# Reshaping a nanobody against a bacterial cupin

The surface this nanobody covers on its target, a bacterial quercetin dioxygenase-like cupin family protein, is a patchwork of strands and loops. It offers prolines and other nonpolar side chains, exposed backbone, and both acidic and basic groups.

Target sequence: MKRLVLAAASLLPVFAACAQQAPQAQEQQMRIQRNGSQPSQKGPADWFTGSVRIDPLTIAEDPRFGVASVTFEPGARTAWHTHPLGQTLIVTAGLGWTQCEGEAVVEIRPGDVIWCPPGHRHWHGASPGSAMTHIAIQESLNGKMVEWFEHVPDAVYLAGPAEAR

Starting nanobody: EVQLVESGGGLVQPGGSLRLSCAASGFTDILAVMSWVRQAPGKGLEWVSYINIYNDATNYADSVKGRFTISRDNSKNTLYLQMNSLRAEDTASYYCARAHFFDRTKPVWGQGTLVTVSS

Computed backbone of the complex, before any changes:
Amino acid sequence: MKRLVLAAASLLPVFAACAQQAPQAQEQQMRIQRNGSQPSQKGPADWFTGSVRIDPLTIAEDPRFGVASVTFEPGARTAWHTHPLGQTLIVTAGLGWTQCEGEAVVEIRPGDVIWCPPGHRHWHGASPGSAMTHIAIQESLNGKMVEWFEHVPDAVYLAGPAEAR
Amino acid sequence: EVQLVESGGGLVQPGGSLRLSCAASGFTDILAVMSWVRQAPGKGLEWVSYINIYNDATNYADSVKGRFTISRDNSKNTLYLQMNSLRAEDTASYYCARAHFFDRTKPVWGQGTLVTVSS
Repeated sequence: MKRLVLAAASLLPVFAACAQQAPQAQEQQMRIQRNGSQPSQKGPADWFTGSVRIDPLTIAEDPRFGVASVTFEPGARTAWHTHPLGQTLIVTAGLGWTQCEGEAVVEIRPGDVIWCPPGHRHWHGASPGSAMTHIAIQESLNGKMVEWFEHVPDAVYLAGPAEAR
Repeated sequence: EVQLVESGGGLVQPGGSLRLSCAASGFTDILAVMSWVRQAPGKGLEWVSYINIYNDATNYADSVKGRFTISRDNSKNTLYLQMNSLRAEDTASYYCARAHFFDRTKPVWGQGTLVTVSS
């Protein structure tokens, strides 16, 4: 029996267009999502090295961007990735490391705001000795917020920030 | 392996009702969007409805608004489409689809279920 491979290109625009065209005619009300009221998600092994917890924070109907709090155990980090419209990180706890491709690893601390421009490959995660939590904010372009690449090997990760002496 | 299996289609008279189901397996992530999409005989694909799994926000195509209701049951990992006041133009194959919220360009599709609305 021949599997009907529907043309993915023709289906992708329909699916993405529906999310973009959905009318938002609901009555506007302030909403509060209480801390701990939603299940946490384990960070997929395809996207992360080590143990990572994702807590979704997007509570308004807004197809333009996603917000999540992401907690990394010591040594845990993302794979290399890009965002078609860039990414903002806000560190809320712990001690993190990040790197844009072609640049040195840098340390990030609570209160720091990191902007990674569109299309730039980068990674972020905890330091080897401390956990780290950051809020991640990224916009959607035609249904896509992120493109994932290869995992960051220990040798690259452990090079560490130059100022960590 | 992730899979979506639709059921509940059939033959119904105009003004009748049907409830479609989409059983999902292999998915554990709540960061997803699920949709119903239909294809009438000889026509292109038409989006019908979606639900954002993480916040339960829903929306509908104008052609079905007020007649169709999308819902889900997380305990059964199942998506539903309640179709009321059916019309001949609702005759189509109905597909359910699921994509990750962060990358909606890579949906998983079901095999579809046929709904025929005829006197």

All structures and effects on binding described here come from a model's assessment of the interface, and none is measured. Residues are numbered sequentially along each chain, without an antibody numbering scheme. Every replacement is in the binder, and each variant is compared with the baseline, the best design up to that point.

## N52->I

Problem: What does N52->I do in CDR2?

Solution: It is predicted to stabilize the complex. Asparagine only grazes target E61, whereas isoleucine rests against target P63, whose nonpolar ring plausibly suits a branched hydrocarbon. Binder D103 also gains a salt bridge to target K144. This variant becomes the baseline.

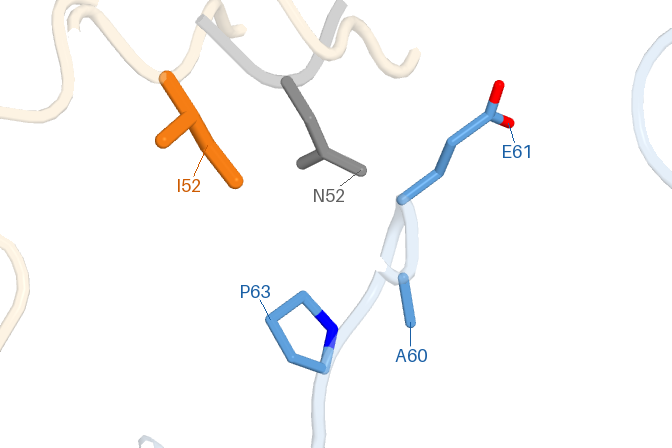
N52->I near target A60, E61 and P63, with the old side chain in gray, the new one in orange and target residues in blue. Each close-up shows one of several predicted models, with close polar atoms joined by dashes; the discussion ignores those that don't recur across predictions.

## Y54->L/A57->P

Problem: How does CDR2 respond to Y54->L/A57->P?

Solution: The pair is computed to be unfavorable and is dropped. Leucine keeps tyrosine's contacts with target P56 and T58 but cannot form its hydrogen bond to the T58 backbone. Proline lies against target E61, which alanine only skims. Losing the aromatic ring or constraining the loop could each be responsible.

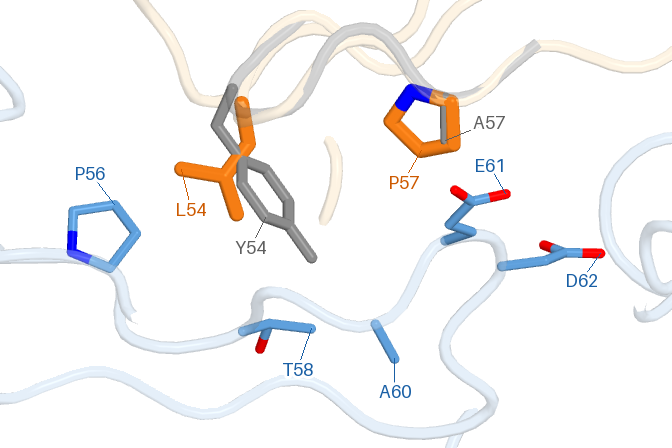
Y54->L/A57->P with target P56, T58, A60, E61 and D62, the old binder laid onto the new pose.

## Y54->S/N59->Y

Problem: What follows from Y54->S/N59->Y, both in CDR2?

Solution: The variant is far inferior by the score and is discarded. In the baseline, Y54 covers target P56 and T58, while N59 brushes target E61 and D62. The model cannot place the variant reliably, so its contacts are unknown. Serine may leave too little surface, or the added tyrosine may fit poorly.

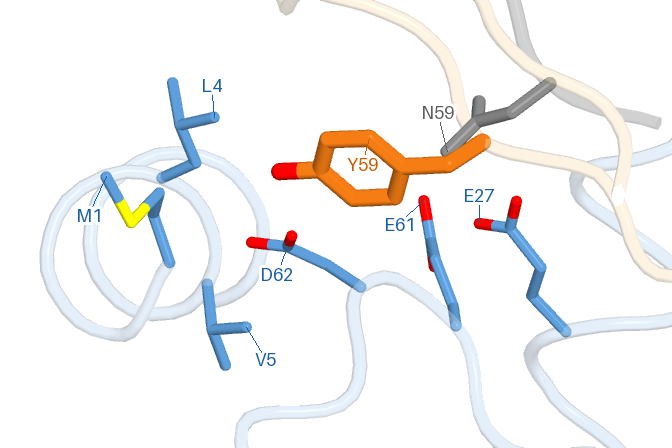
N59->Y with target M1, L4, V5, E27, E61 and D62.

## N55->S/F102->W

Problem: What happens with N55->S in CDR2 and F102->W in CDR3?

Solution: Together they are predicted to be helpful, and both enter the baseline. Phenylalanine contacts target M145 and shares a backbone-to-backbone hydrogen bond with it. Tryptophan keeps both and also reaches target W47, I54 and W148. Serine gives up asparagine's hydrogen bond to the target T58 backbone. The larger ring filling a hydrophobic patch is the likelier explanation, though neither replacement is tested alone.

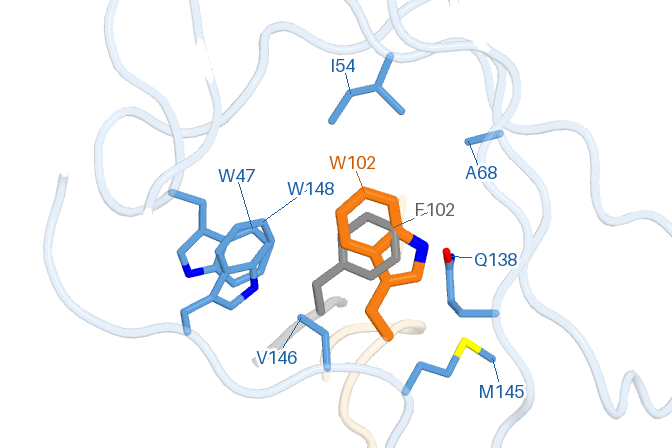
F102->W with target W47, I54, A68, Q138, M145, V146 and W148.

## I30->L/A99->G

Problem: How does the binder fare with I30->L in CDR1 and A99->G in CDR3?

Solution: The pair is predicted to destabilize the complex, so the baseline stays. I30 contacts target P39, Q41 and P56 and hydrogen-bonds to Q41 through its backbone; leucine keeps only P39. Glycine loses alanine's contact with target F15. The binder repositions, and its D29 leaves target Q41. Isoleucine's branching may matter, but so may glycine's flexibility.

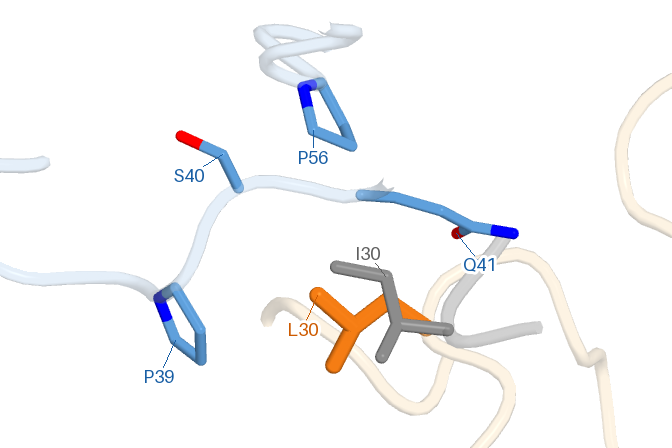
I30->L with target P39, S40, Q41 and P56.

## I30->V/S55->G

Problem: What is the effect of I30->V in CDR1 with S55->G in CDR2?

Solution: By the score, this variant is inferior, and it is set aside. Valine retains target P39 and P56 but loses Q41, including the backbone hydrogen bond. Glycine still skims target R31 but loses serine's faint contact with target T58. Branching alone may not suffice at position 30, although the glycine clouds that reading.

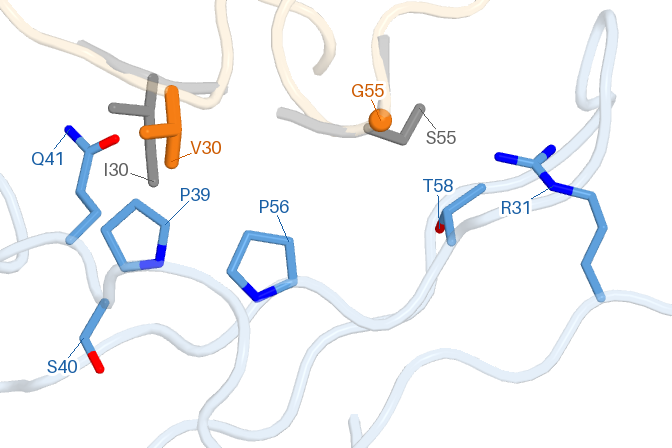
I30->V/S55->G with target R31, P39, S40, Q41, P56 and T58.

## R104->L

Problem: What does R104->L do in CDR3?

Solution: It is computed to be unfavorable and is not kept. Like arginine, leucine contacts target F15, A19 and G143 and preserves the backbone-to-backbone hydrogen bond with G143, so local contacts do not explain the result. Elsewhere, binder Y50 and N59 gain hydrogen bonds to target Q21 and A22, while binder D29 leaves target Q41 and binder F101 leaves target T58.

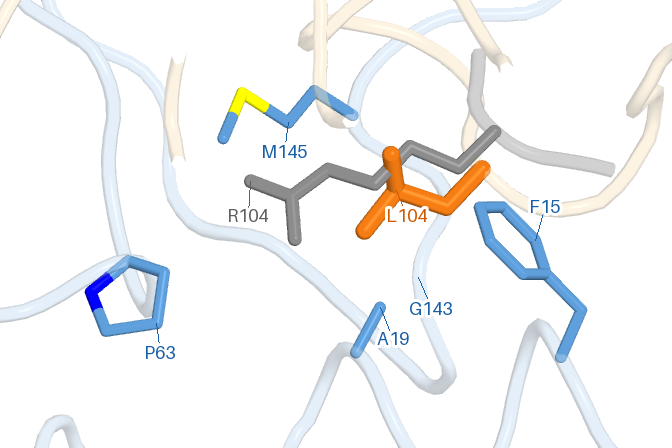
R104->L with target F15, A19, P63, G143 and M145.

## L31->K

Problem: How does CDR1 respond to L31->K?

Solution: The replacement is predicted to be very harmful and is rejected. Leucine sits against target I54 and P56, whereas the lysine variant yields no trustworthy binding arrangement. A charge on this nonpolar patch would probably lose water without finding a partner.

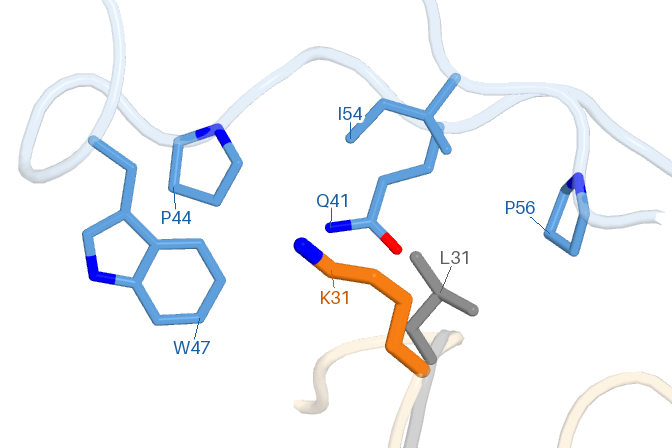
L31->K with target Q41, P44, W47, I54 and P56, the variant laid onto the earlier design's pose.

## Y50->N

Problem: What comes of Y50->N in CDR2?

Solution: It is predicted to be harmless but no real help, so the baseline stands. Tyrosine hydrogen-bonds to target D62 and the backbone of target E61; asparagine only grazes target C18. The lost bonds apparently contribute little, perhaps because water can satisfy the same groups.

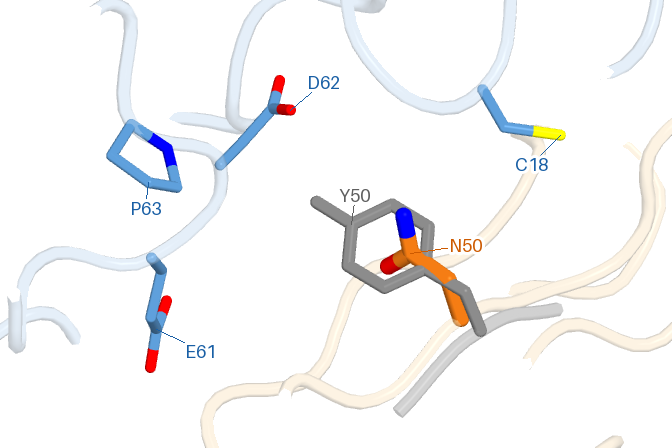
Y50->N with target C18, E61, D62 and P63.

## I30->S/A99->G

Problem: What follows from I30->S in CDR1 with A99->G in CDR3?

Solution: This pair is computed to be strongly unfavorable and is dropped. Serine touches and hydrogen-bonds to target Q41 but abandons target P39 and P56, and glycine again loses target F15. Since I30->L/A99->G shares the glycine and suffers less, position 30 appears to prefer nonpolar bulk to a small polar group.

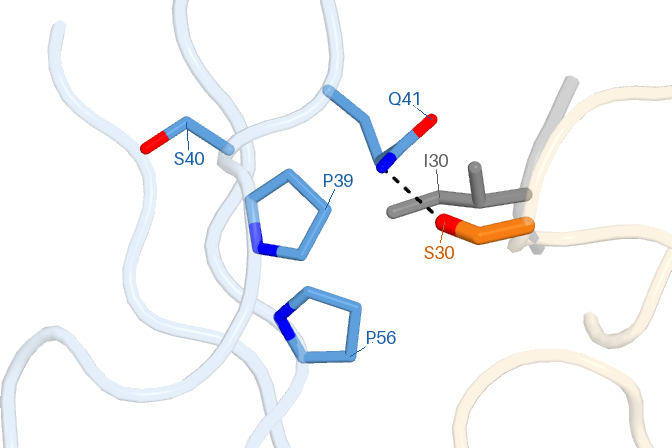
I30->S with target P39, S40, Q41 and P56.

## Y50->K/Y54->F

Problem: How does the binder fare with Y50->K/Y54->F in CDR2?

Solution: The variant is superior by the score and becomes the baseline. Lysine trades tyrosine's hydrogen bonds for a salt bridge with target D62, a natural match for this acidic loop. Phenylalanine contacts target P56 and T58, where the baseline's tyrosine contacts only P56. Either replacement could account for the gain.

The binder also shifts, bringing its L31 against target Q41 and shedding contacts with target L11, C18 and A19. Those contacts near the target's N-terminus therefore seem dispensable.

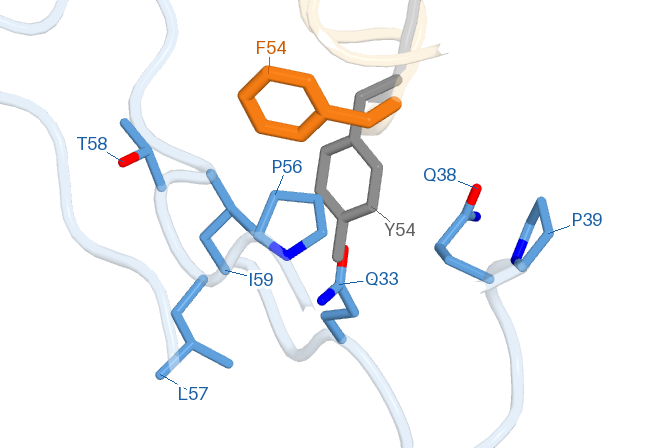
Y54->F with target Q33, Q38, P39, P56, L57, T58 and I59.

## T105->K

Problem: What does T105->K do in CDR3?

Solution: It is predicted to destabilize the complex severely and is discarded. Threonine lightly touches target N142, G143 and K144; lysine lies against N142 alone. Binder K106 moves away from the like charge of target K144, which should be a relief, so the contacts do not account for the loss.

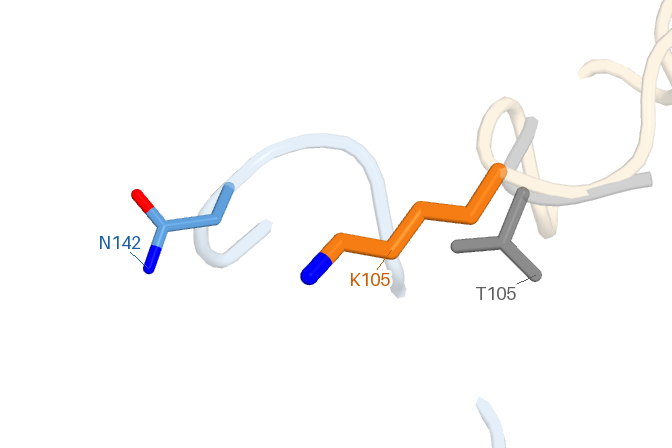
T105->K with target N142, the old binder laid onto the new pose.

## N59->L

Problem: What is the effect of N59->L in CDR2?

Solution: It is computed to be about neutral and is not adopted. Asparagine brushes target E61 and D62, while leucine rests on D62 as the binder shifts. A hydrocarbon presumably gains little from touching a charged residue.

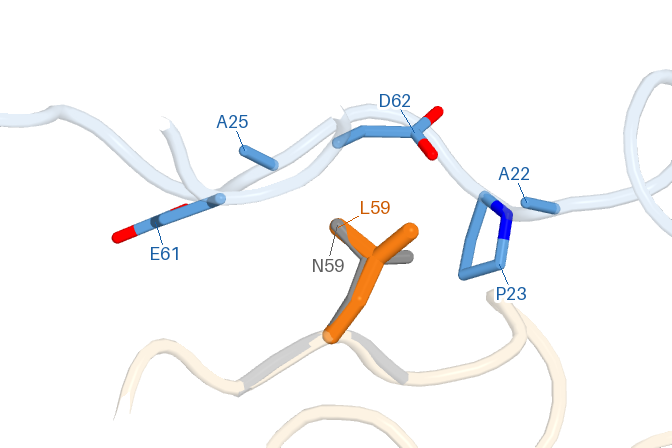
N59->L with target A22, P23, A25, E61 and D62, the old binder laid onto the new pose.

## F54->Y/F101->L

Problem: What happens with F54->Y in CDR2 and F101->L in CDR3?

Solution: The combination is predicted to be harmful, so the baseline stays. Tyrosine keeps target P56 and T58 and adds a hydrogen bond to the T58 backbone. F101 spans target T58, P63, G66 and M145, but leucine only grazes M145. The binder moves, and its W102 loses target W148. The contacts point toward position 101 as the cause.

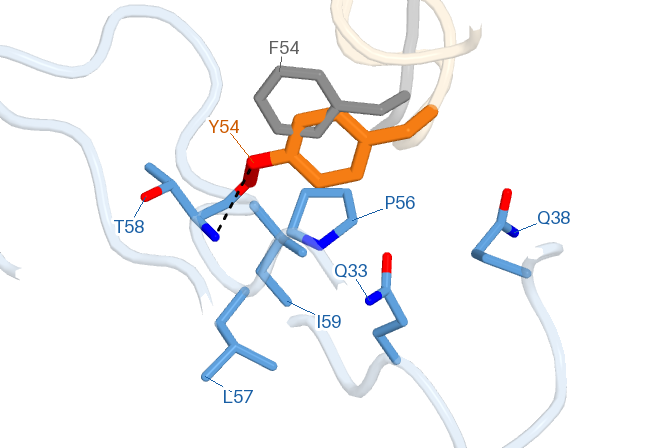
F54->Y with target Q33, Q38, P56, L57, T58 and I59.

## L31->Y/R104->Y

Problem: What comes of L31->Y in CDR1 with R104->Y in CDR3?

Solution: The result is far inferior by the score and is rejected. Y31 adds target P56 to leucine's contacts with Q41 and I54, and Y104 keeps arginine's contact and backbone bond with target G143. However, the binder shifts: its W102 loses target I54 and W148, and its D103 loses the salt bridge to target K144. Either new ring might be displacing CDR3.

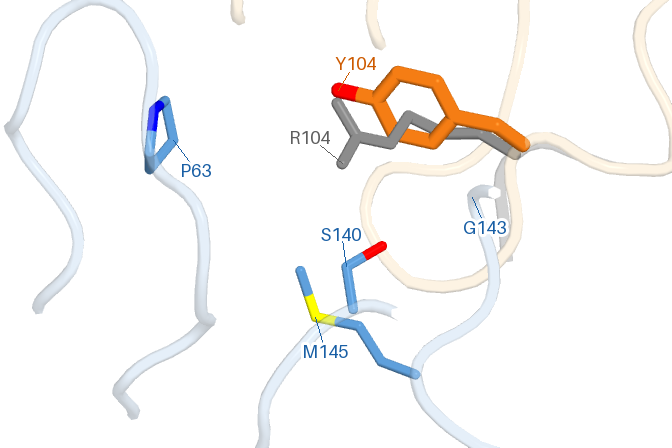
R104->Y with target P63, S140, G143 and M145.

## F101->L

Problem: What does F101->L do alone in CDR3?

Solution: It is computed to be highly unfavorable and is not kept. Leucine again loses target T58, P63 and G66 and only skims M145. As the binder moves, its I30 and L31 lose packing against target Q41, and its W102 leaves target W148. The broad phenyl ring thus appears to steady both CDR1 and CDR3. The milder loss with F54->Y/F101->L suggests that tyrosine partly compensates in that setting.

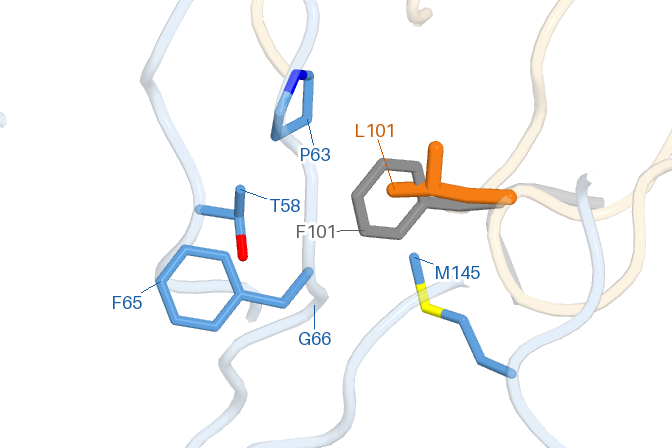
F101->L with target T58, P63, F65, G66 and M145.

## T105->H

Problem: How does CDR3 respond to T105->H?

Solution: The model predicts a harmful effect, and the baseline is retained. Histidine exchanges threonine's light contacts for a hydrogen bond to the target N142 backbone. The binder shifts, and its K106 again leaves target K144. Neither change explains the loss, but both histidine and lysine may be too large for this spot.

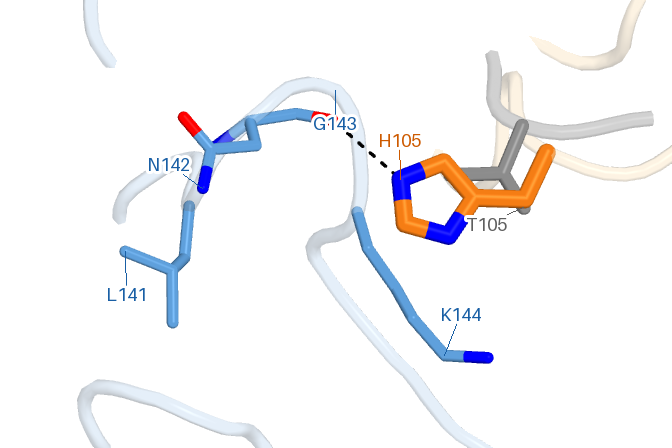
T105->H with target L141, N142, G143 and K144.

## What this target wants

The best design carries Y50->K/N52->I/Y54->F/N55->S/F102->W. It is far superior to the start by the score, and its predicted interface is moderately confident.

Final nanobody: EVQLVESGGGLVQPGGSLRLSCAASGFTDILAVMSWVRQAPGKGLEWVSKIIIFSDATNYADSVKGRFTISRDNSKNTLYLQMNSLRAEDTASYYCARAHFWDRTKPVWGQGTLVTVSS

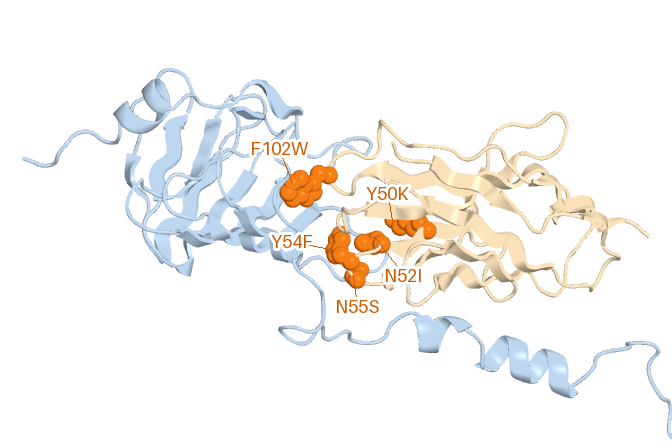
The final complex, with the target in pale blue, the binder in pale orange and side chains that differ from the start as orange spheres.

The predictions favor an aromatic center in CDR3. Binder F101 bridges target T58, P63, G66 and M145, while binder W102 covers target W47, I54, M145, V146 and W148. Backbone hydrogen bonds from binder 102 and 104 to target M145 and G143 secure this loop, alongside the salt bridge from binder D103 to target K144.

Around that center, they favor aliphatic side chains in CDR1, with binder I30 along target P39 to Q41 and binder L31 against target I54. In CDR2, the favored set is isoleucine at 52 against target P63, an aromatic ring at 54 over target P56 and T58, and lysine at 50 facing target D62. The evidence for positions 50, 54 and 102 comes from paired replacements.

The predictions argue against leucine at binder positions 101 or 104, charge at 31, a small polar residue at 30, and lysine or histidine in place of T105. An extra hydrogen bond or local contact is a poor guide when the central packing loosens to make room for it.